A nanobody against a heavy metal-associated domain

The target is a heavy metal-associated domain protein from Peptostreptococcaceae, or possibly one domain of that protein. The site covers a helix, the loop that follows it and an adjoining strand.

Target sequence: MKRKLSIEGMKCSHCVGNLTDVLTEDIEGVEVLEVNLDGKYAIVDMDDSVDIDKVKALIEDLGFNLIGVE

Starting nanobody: QVQLVESGGGMVQPGGSLRLSCAASGFLIIFQDISWVRRAPGKGPEWVSTIRRHDGTTSYADSVKGRFTISRDNAKNTLYLQMNSLKPEDTALYYCATGRRRRSDEYNHWGQGTQVTVSS

Modelled complex:
């Protein structure tokens, strides 16, 4: 299922790469389709079985905040 | 939805060159590791080359190093494989593939493939 993750705290292009790497490597069932720094969002394809609380924890471990999932 | 469409295959003599393209839609290619994989007659899939998300680091199977070059055009959302000094053993159906699971060598998304035939 395609989801839009609204994320605060991404300040630079390195943040985009780090977010992509974490979502690709540290959780099963998530594919990164786009990260938009200026728009403060990521578009992902995520399996129905993915634990959104784990996604939130991974994002927060990077120093960002997951503030919405659409 | 994610789609990958390969093109540019054909018949070519040994020593010749071809350039394959892989048009991607449904995602931006800069965010994924994308690979070329080939299937020769009677054989399973063989990894050929990968370009890494973001920094664009490239890697190649030993059998194609120095002859094949992977590249991408992020503005066109398209992956390329330049194949030079082609040999009969390069004959195969060539796919681009992405969405690799970290716990397996399997890819979630594949194109339909484009046939490359190297024959006199």

All structures and binding effects here are computed predictions, not measurements. Each chain is numbered sequentially, without an antibody numbering scheme, and residues belong to the binder unless assigned to the target.

At the start, CDR1 lies along the target's strand around Leu33, CDR2 meets its helix around Thr20, and CDR3 reaches its Glu25, Glu28 and Glu31. Each round alters the best design so far, called the parent, and is judged against it.

Round 1 combines Q32R in CDR1 with R100K in CDR3. Gln32 hydrogen-bonds to the backbone of target Val32, while Arg100 has no lasting contact. The variant scores far below the parent, and no reliable complex is predicted. A long arginine may be unable to reproduce the glutamine's bond, but the two changes are not separated here.

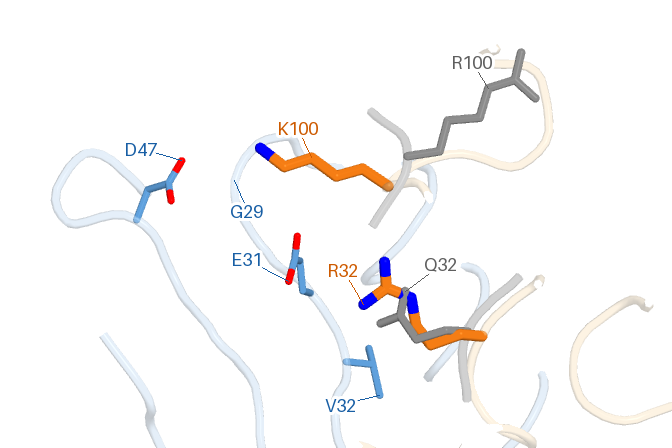
Q32R and R100K with target Gly29, Glu31, Val32 and Asp47, showing old side chains in gray, new ones in orange and target residues in blue. The close-ups each come from a single predicted structure, whose polar contacts are dashed; the text follows the consensus of the predictions, so the two can differ.

Round 2 makes F27W in CDR1 and H54G in CDR2. Phe27 rests on target Leu33, and His54 lies against target Gly17 and Thr20, hydrogen-bonding to the threonine. The pair is predicted to be severely damaging, leaving the binder's placement uncertain. Glycine gives up the ring that covers the helix and tryptophan may crowd the strand, so either could be responsible.

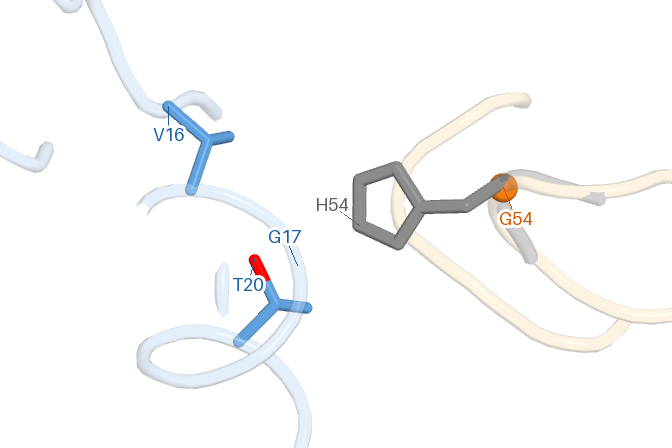
H54G laid onto the parent's pose, beside target Val16, Gly17 and Thr20.

In round 3, F31Y adds a hydroxyl to a CDR1 ring that sits among target Val16, Val32, Leu33, Glu34 and Val35. This scores far below the parent. No dependable pose emerges, but a polar group is probably costly to bury in this largely nonpolar patch between helix and strand.

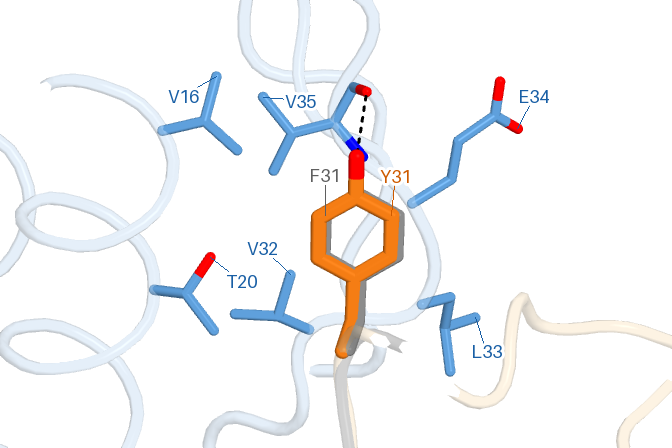
F31Y with target Val16, Thr20 and the strand from Val32 to Val35.

Round 4 pairs L28I in CDR1 with N108R in CDR3. Leu28 shares a backbone hydrogen bond with target Leu33 and leans on target Glu34, while Asn108 hydrogen-bonds to target Glu31. The combination is predicted to be advantageous and becomes the parent. Ile28 keeps the leucine's contacts, whereas Arg108 lies against target Gly29 and Glu31 and forms a salt bridge with the latter. The charge pairing is a plausible source of the gain, though neither change is tested alone.

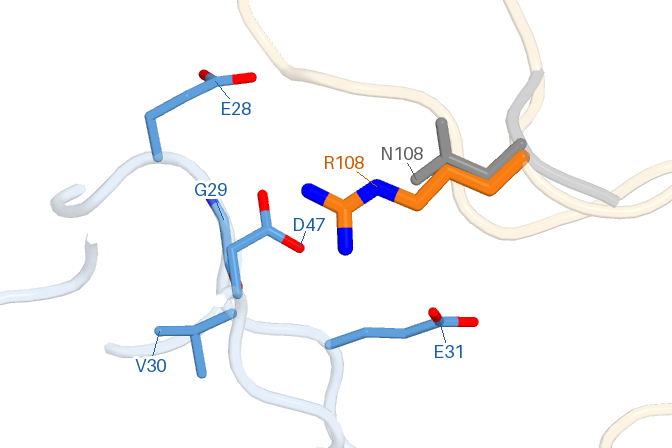
N108R with target Glu28, Gly29, Val30, Glu31 and Asp47.

Round 5 introduces G26L in CDR1, where glycine only grazes target Leu33. The result scores below the parent. Leucine makes no more contact than glycine does, although Arg102 gains a salt bridge with target Glu28. The contacts do not explain the decline; the loop may need glycine's backbone freedom.

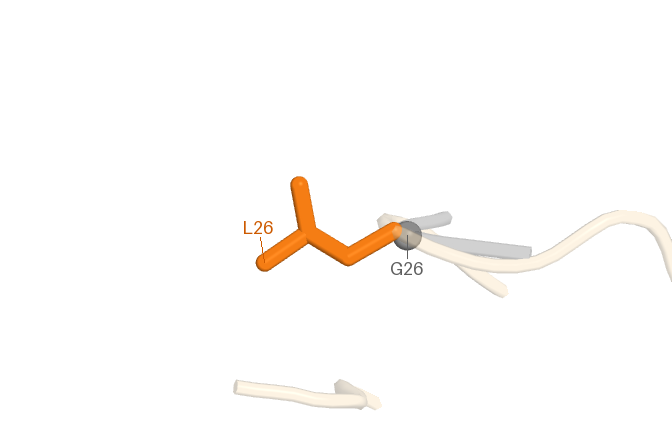
G26L, with no target residue close enough to be drawn.

Round 6 joins F31Y to H54N. In this parent Phe31 touches target Val16, Thr20 and Val32 through Val35, and His54 still meets target Gly17 and Thr20. Together the changes are predicted to be damaging. Tyr31 hydrogen-bonds to the backbone of target Val35 but loses target Leu33, and Asn54 trades the histidine's contacts for a hydrogen bond to target Asp21. The new bonds apparently fail to repay the lost packing.

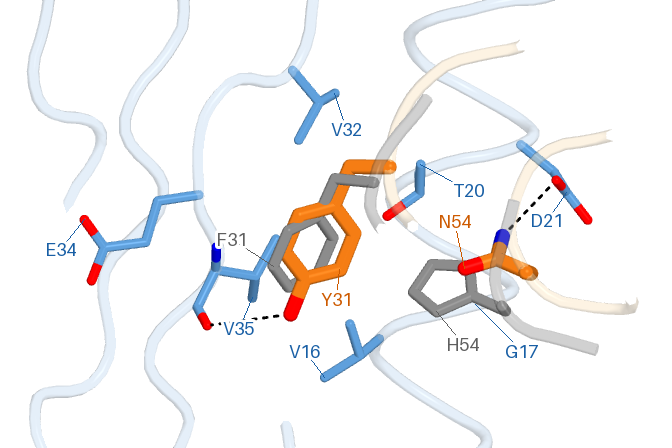
F31Y and H54N with target residues including Gly17, Thr20, Asp21 and Val35.

In round 7, I28V shortens the residue that pairs with the backbone of target Leu33 and rests on target Glu34. The change is predicted to be tolerated, scoring about level with the parent, and Ile28 stays. Valine preserves both interactions, suggesting that a smaller branched side chain suffices.

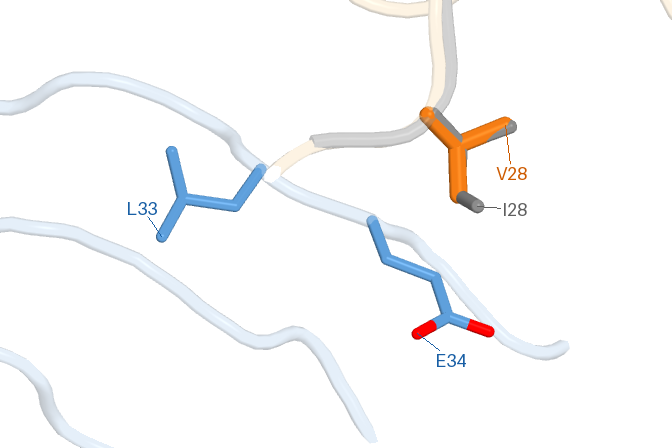
I28V beside target Leu33 and Glu34.

Round 8 tests F31Y with R108D. Phe31 spans the target's helix and strand, and Arg108 touches target Gly29 and pairs with target Glu31. The variant scores far below the parent and cannot be placed with confidence. Aspartate would probably repel the glutamate, but the tyrosine, already damaging alone, could also account for the loss.

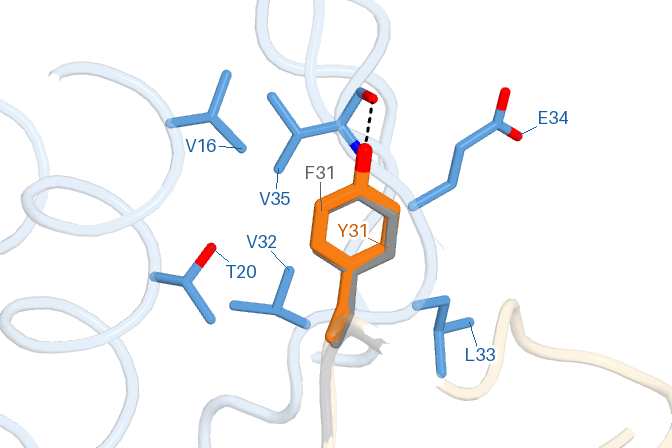
F31Y among target Val16, Thr20, Val32, Leu33, Glu34 and Val35.

Round 9 makes R101K in CDR3, where the arginine only brushes target Glu28 and Asp47. This scores above the parent and is carried forward. Lys101 donates a hydrogen bond to the backbone of target Val30. Since the charge is unchanged, the benefit likely comes from shape, with the compact amine reaching a backbone oxygen more easily than the broad guanidinium group.

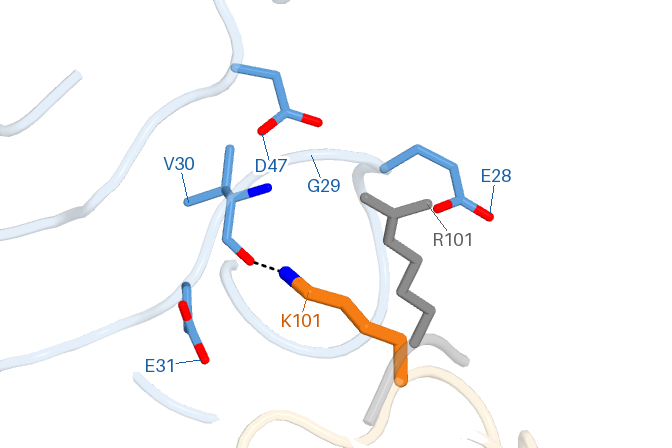
R101K with target Glu28 through Glu31 and Asp47.

Round 10 applies K101R and R108H. Lys101 bonds to the backbone of target Val30, and Arg108 now forms salt bridges with target Glu31 and Asp47. The changes are predicted to be strongly damaging, and no settled pose results. One undoes the preceding gain, while the other puts a shorter, mostly neutral residue opposite the acids. Both may contribute.

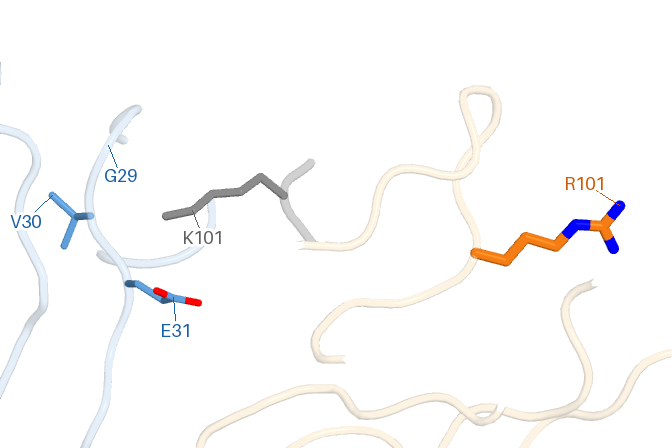
K101R laid onto the parent's pose, with target Gly29, Val30 and Glu31.

Round 11 combines H54G and R108D, replacing the ring on target Gly17 and Thr20 and the partner of target Glu31 and Asp47. It scores far below the parent, with no trustworthy model of the complex. Lost packing on the helix and repulsion at the acids are both reasonable explanations.

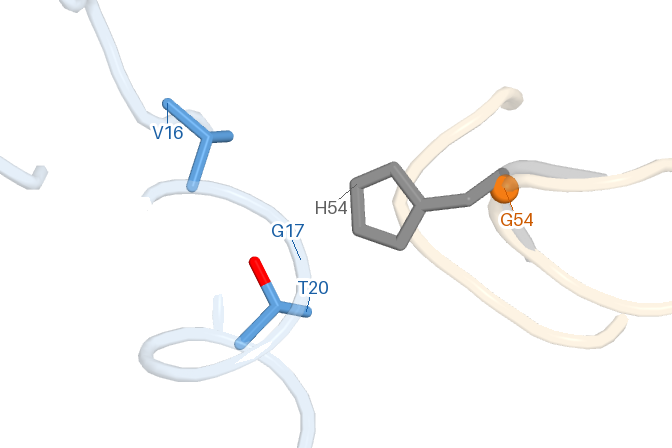
H54G superimposed on the parent's pose, with target Val16, Gly17 and Thr20.

In round 12, R100K is made alone, at a CDR3 position with no persistent target contact. It is predicted to be advantageous and enters the parent. Lys100 also stays clear of the target, but neighboring Lys101 now lies against target Glu28, so the effect may act through the shape of the loop. This also points to Q32R as the likelier cause of the loss in round 1, although the parents differ.

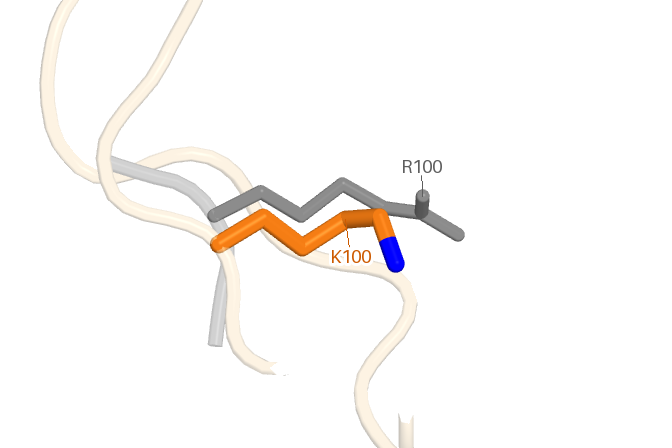
R100K, with no target residue near enough to be shown.

Round 13 makes I28S, at the residue that bonds to the backbone of target Leu33 and covers target Glu34. The serine variant scores below the parent. The backbone bond survives, but the packing is gone. Given the result with valine, the position seems to need some nonpolar bulk against the stem of the glutamate side chain.

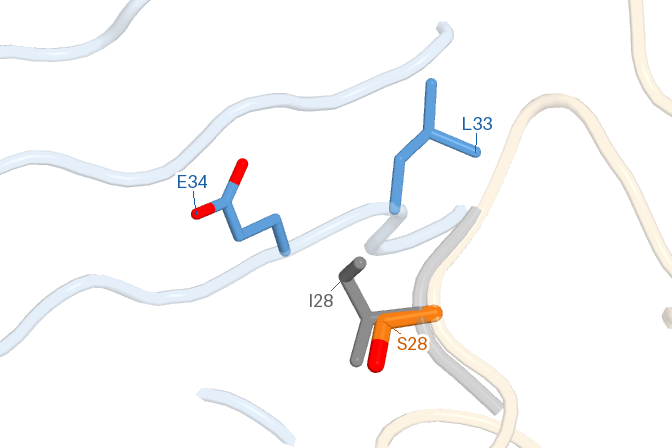
I28S with target Leu33 and Glu34.

Round 14 applies F31Y to the current parent, whose Phe31 lies along target Val32 through Val35. The change is predicted to be severely damaging. As in round 6, tyrosine bonds to the backbone of target Val35 and loses target Leu33. The binder's Asp33 also comes close to the like charge of target Glu25. Accommodating the hydroxyl may displace the ring and its loop, costing more than the bond returns.

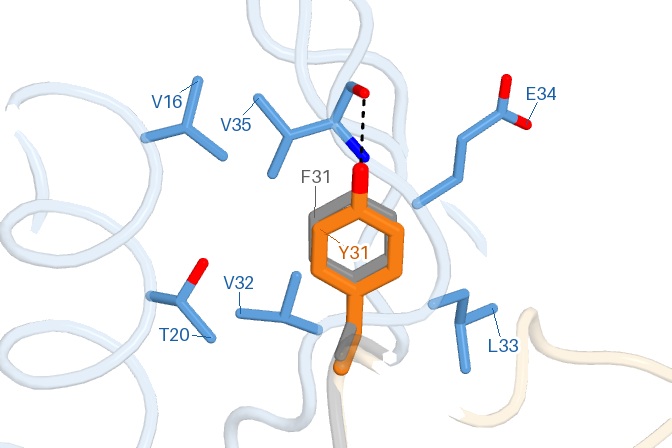
F31Y beside target Val16, Thr20 and Val32 through Val35.

Round 15 places G99E in CDR3, where glycine makes only glancing contact with target Glu31. The variant scores far below the parent, and its binding mode is unresolved. A new carboxylate near that glutamate would probably be repelled, although added bulk is also a possible cause.

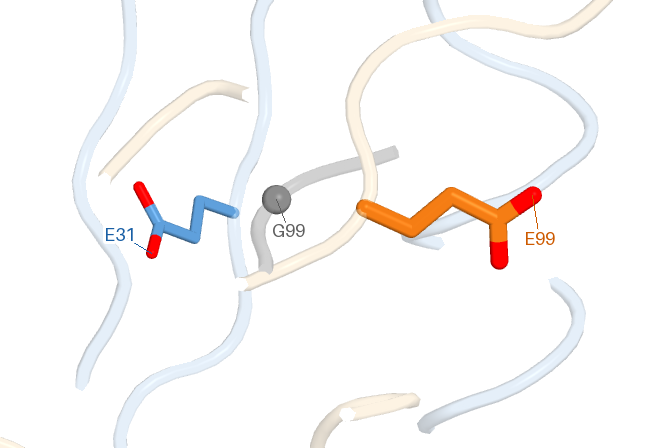
G99E near target Glu31.

Round 16 isolates R108H, at the arginine that rests on target Glu31 and bridges to it and to target Asp47. This is predicted to be highly damaging. His108 manages only a hydrogen bond to target Glu31. Lys101 loses its bonds to the backbone of target Thr24 and Ile27, along with its packing on target Glu28, which Arg102 now engages in a salt bridge. Like the original asparagine, histidine seems to lack the reach and charge to hold both acids and steady the loop.

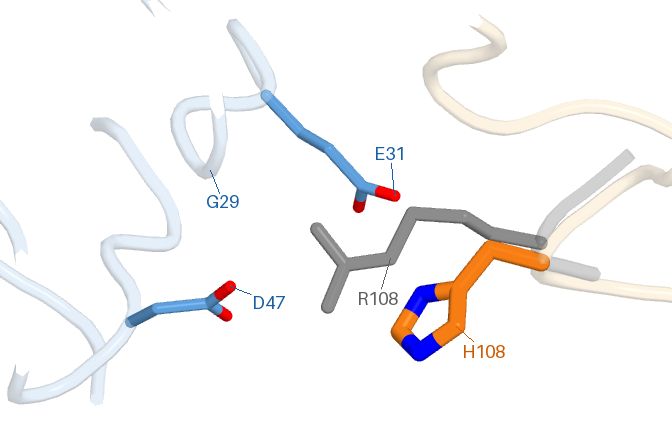
R108H with target Gly29, Glu31 and Asp47.

Round 17 couples F27I with R103K. Phe27 covers target Leu33, and Arg103 in CDR3 forms a salt bridge with target Glu28. The pair scores far below the parent. Ile27 still touches the leucine, but Lys103 finds no stable partner. Phe31 loses target Val32, Arg108 loses its packing on target Glu31 and its bridge to target Asp47, and the binder's Asp33 approaches target Glu25. The whole interface appears to shift, and neither change can be singled out.

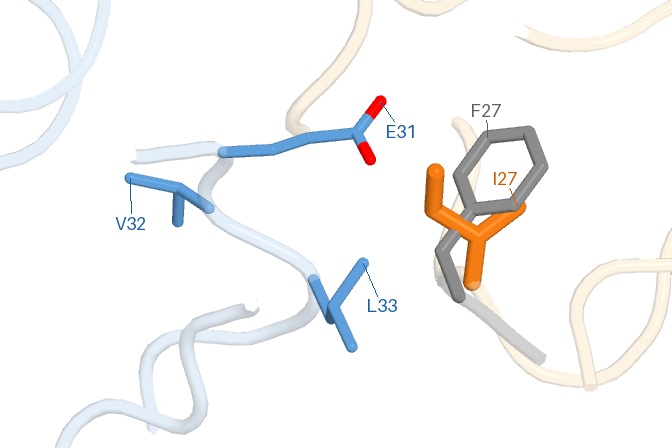
F27I with target Glu31, Val32 and Leu33.

In round 18, R108D alone reverses the charge that pairs with target Glu31 and Asp47. It scores far below the parent and yields no convincing pose. Lost salt bridges and repulsion between acids are the likely reasons, and this change may be enough to explain rounds 8 and 11.

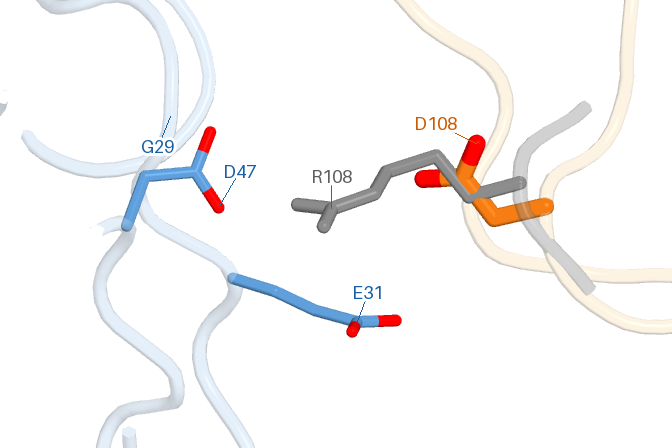
R108D beside target Gly29, Glu31 and Asp47.

Round 19 makes G99R, at the glycine that skims target Glu31. The change is predicted to be tolerated, with no clear gain, so the parent stands. Arg99 holds no regular contact. Phe31 gains target Thr20 and loses target Val32, Gln32 engages target Glu31, and Lys101 and Arg102 lose packing on target Glu28 and Glu25, respectively. These shifts may cancel. Since a large side chain is accepted, glutamate's effect here more likely reflects charge than size.

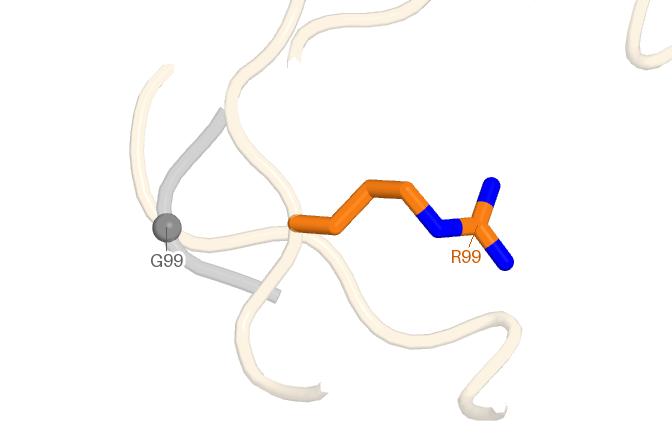
G99R with the parent laid onto the variant's pose, and no target residue close enough to be drawn.

The best design is the parent established in round 12. It carries L28I, R100K, R101K and N108R, scores far above the starting nanobody and has a confidently predicted interface.

Final nanobody: QVQLVESGGGMVQPGGSLRLSCAASGFIIIFQDISWVRRAPGKGPEWVSTIRRHDGTTSYADSVKGRFTISRDNAKNTLYLQMNSLKPEDTALYYCATGKKRRSDEYRHWGQGTQVTVSS

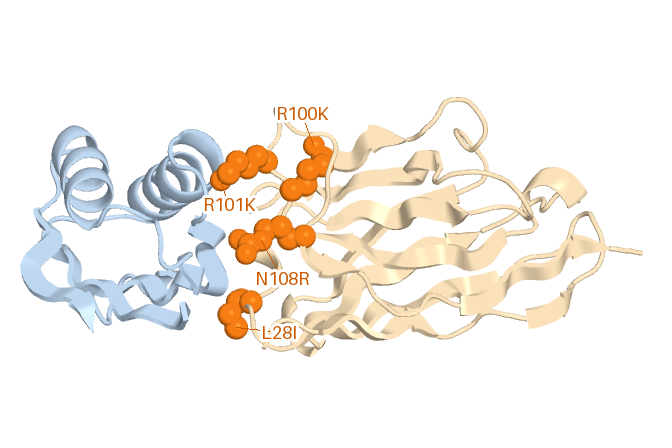
The whole final complex, with the target in pale blue, the binder in pale orange and side chains that differ from the start as orange spheres.

Along the target's strand, the predictions favor nonpolar packing supported by backbone hydrogen bonds. Position 31 prefers phenylalanine to tyrosine, and position 28 takes a branched hydrophobic residue, with isoleucine and valine about equal. Phe27 and Gln32 complete this contact, while His54 covers the helix and Arg53 pairs with target Asp21 and Glu25. The individual importance of these four is less certain, since the first three are changed only alongside other residues and Arg53 is never varied.

Opposite the target's acids, the predictions favor a positively charged CDR3 with particular side chains: arginine at 108 for target Glu31 and Asp47, lysine at 101 for the backbone of target Thr24 and Ile27, and lysine at 100, apparently as indirect support. Arg102, Arg103 and His109 meet target Glu25, Glu28 and Glu31, respectively. The predictions disfavor acids at 99 or 108, histidine at 108, leucine at 26, serine at 28 and tyrosine at 31, even when that tyrosine adds a hydrogen bond.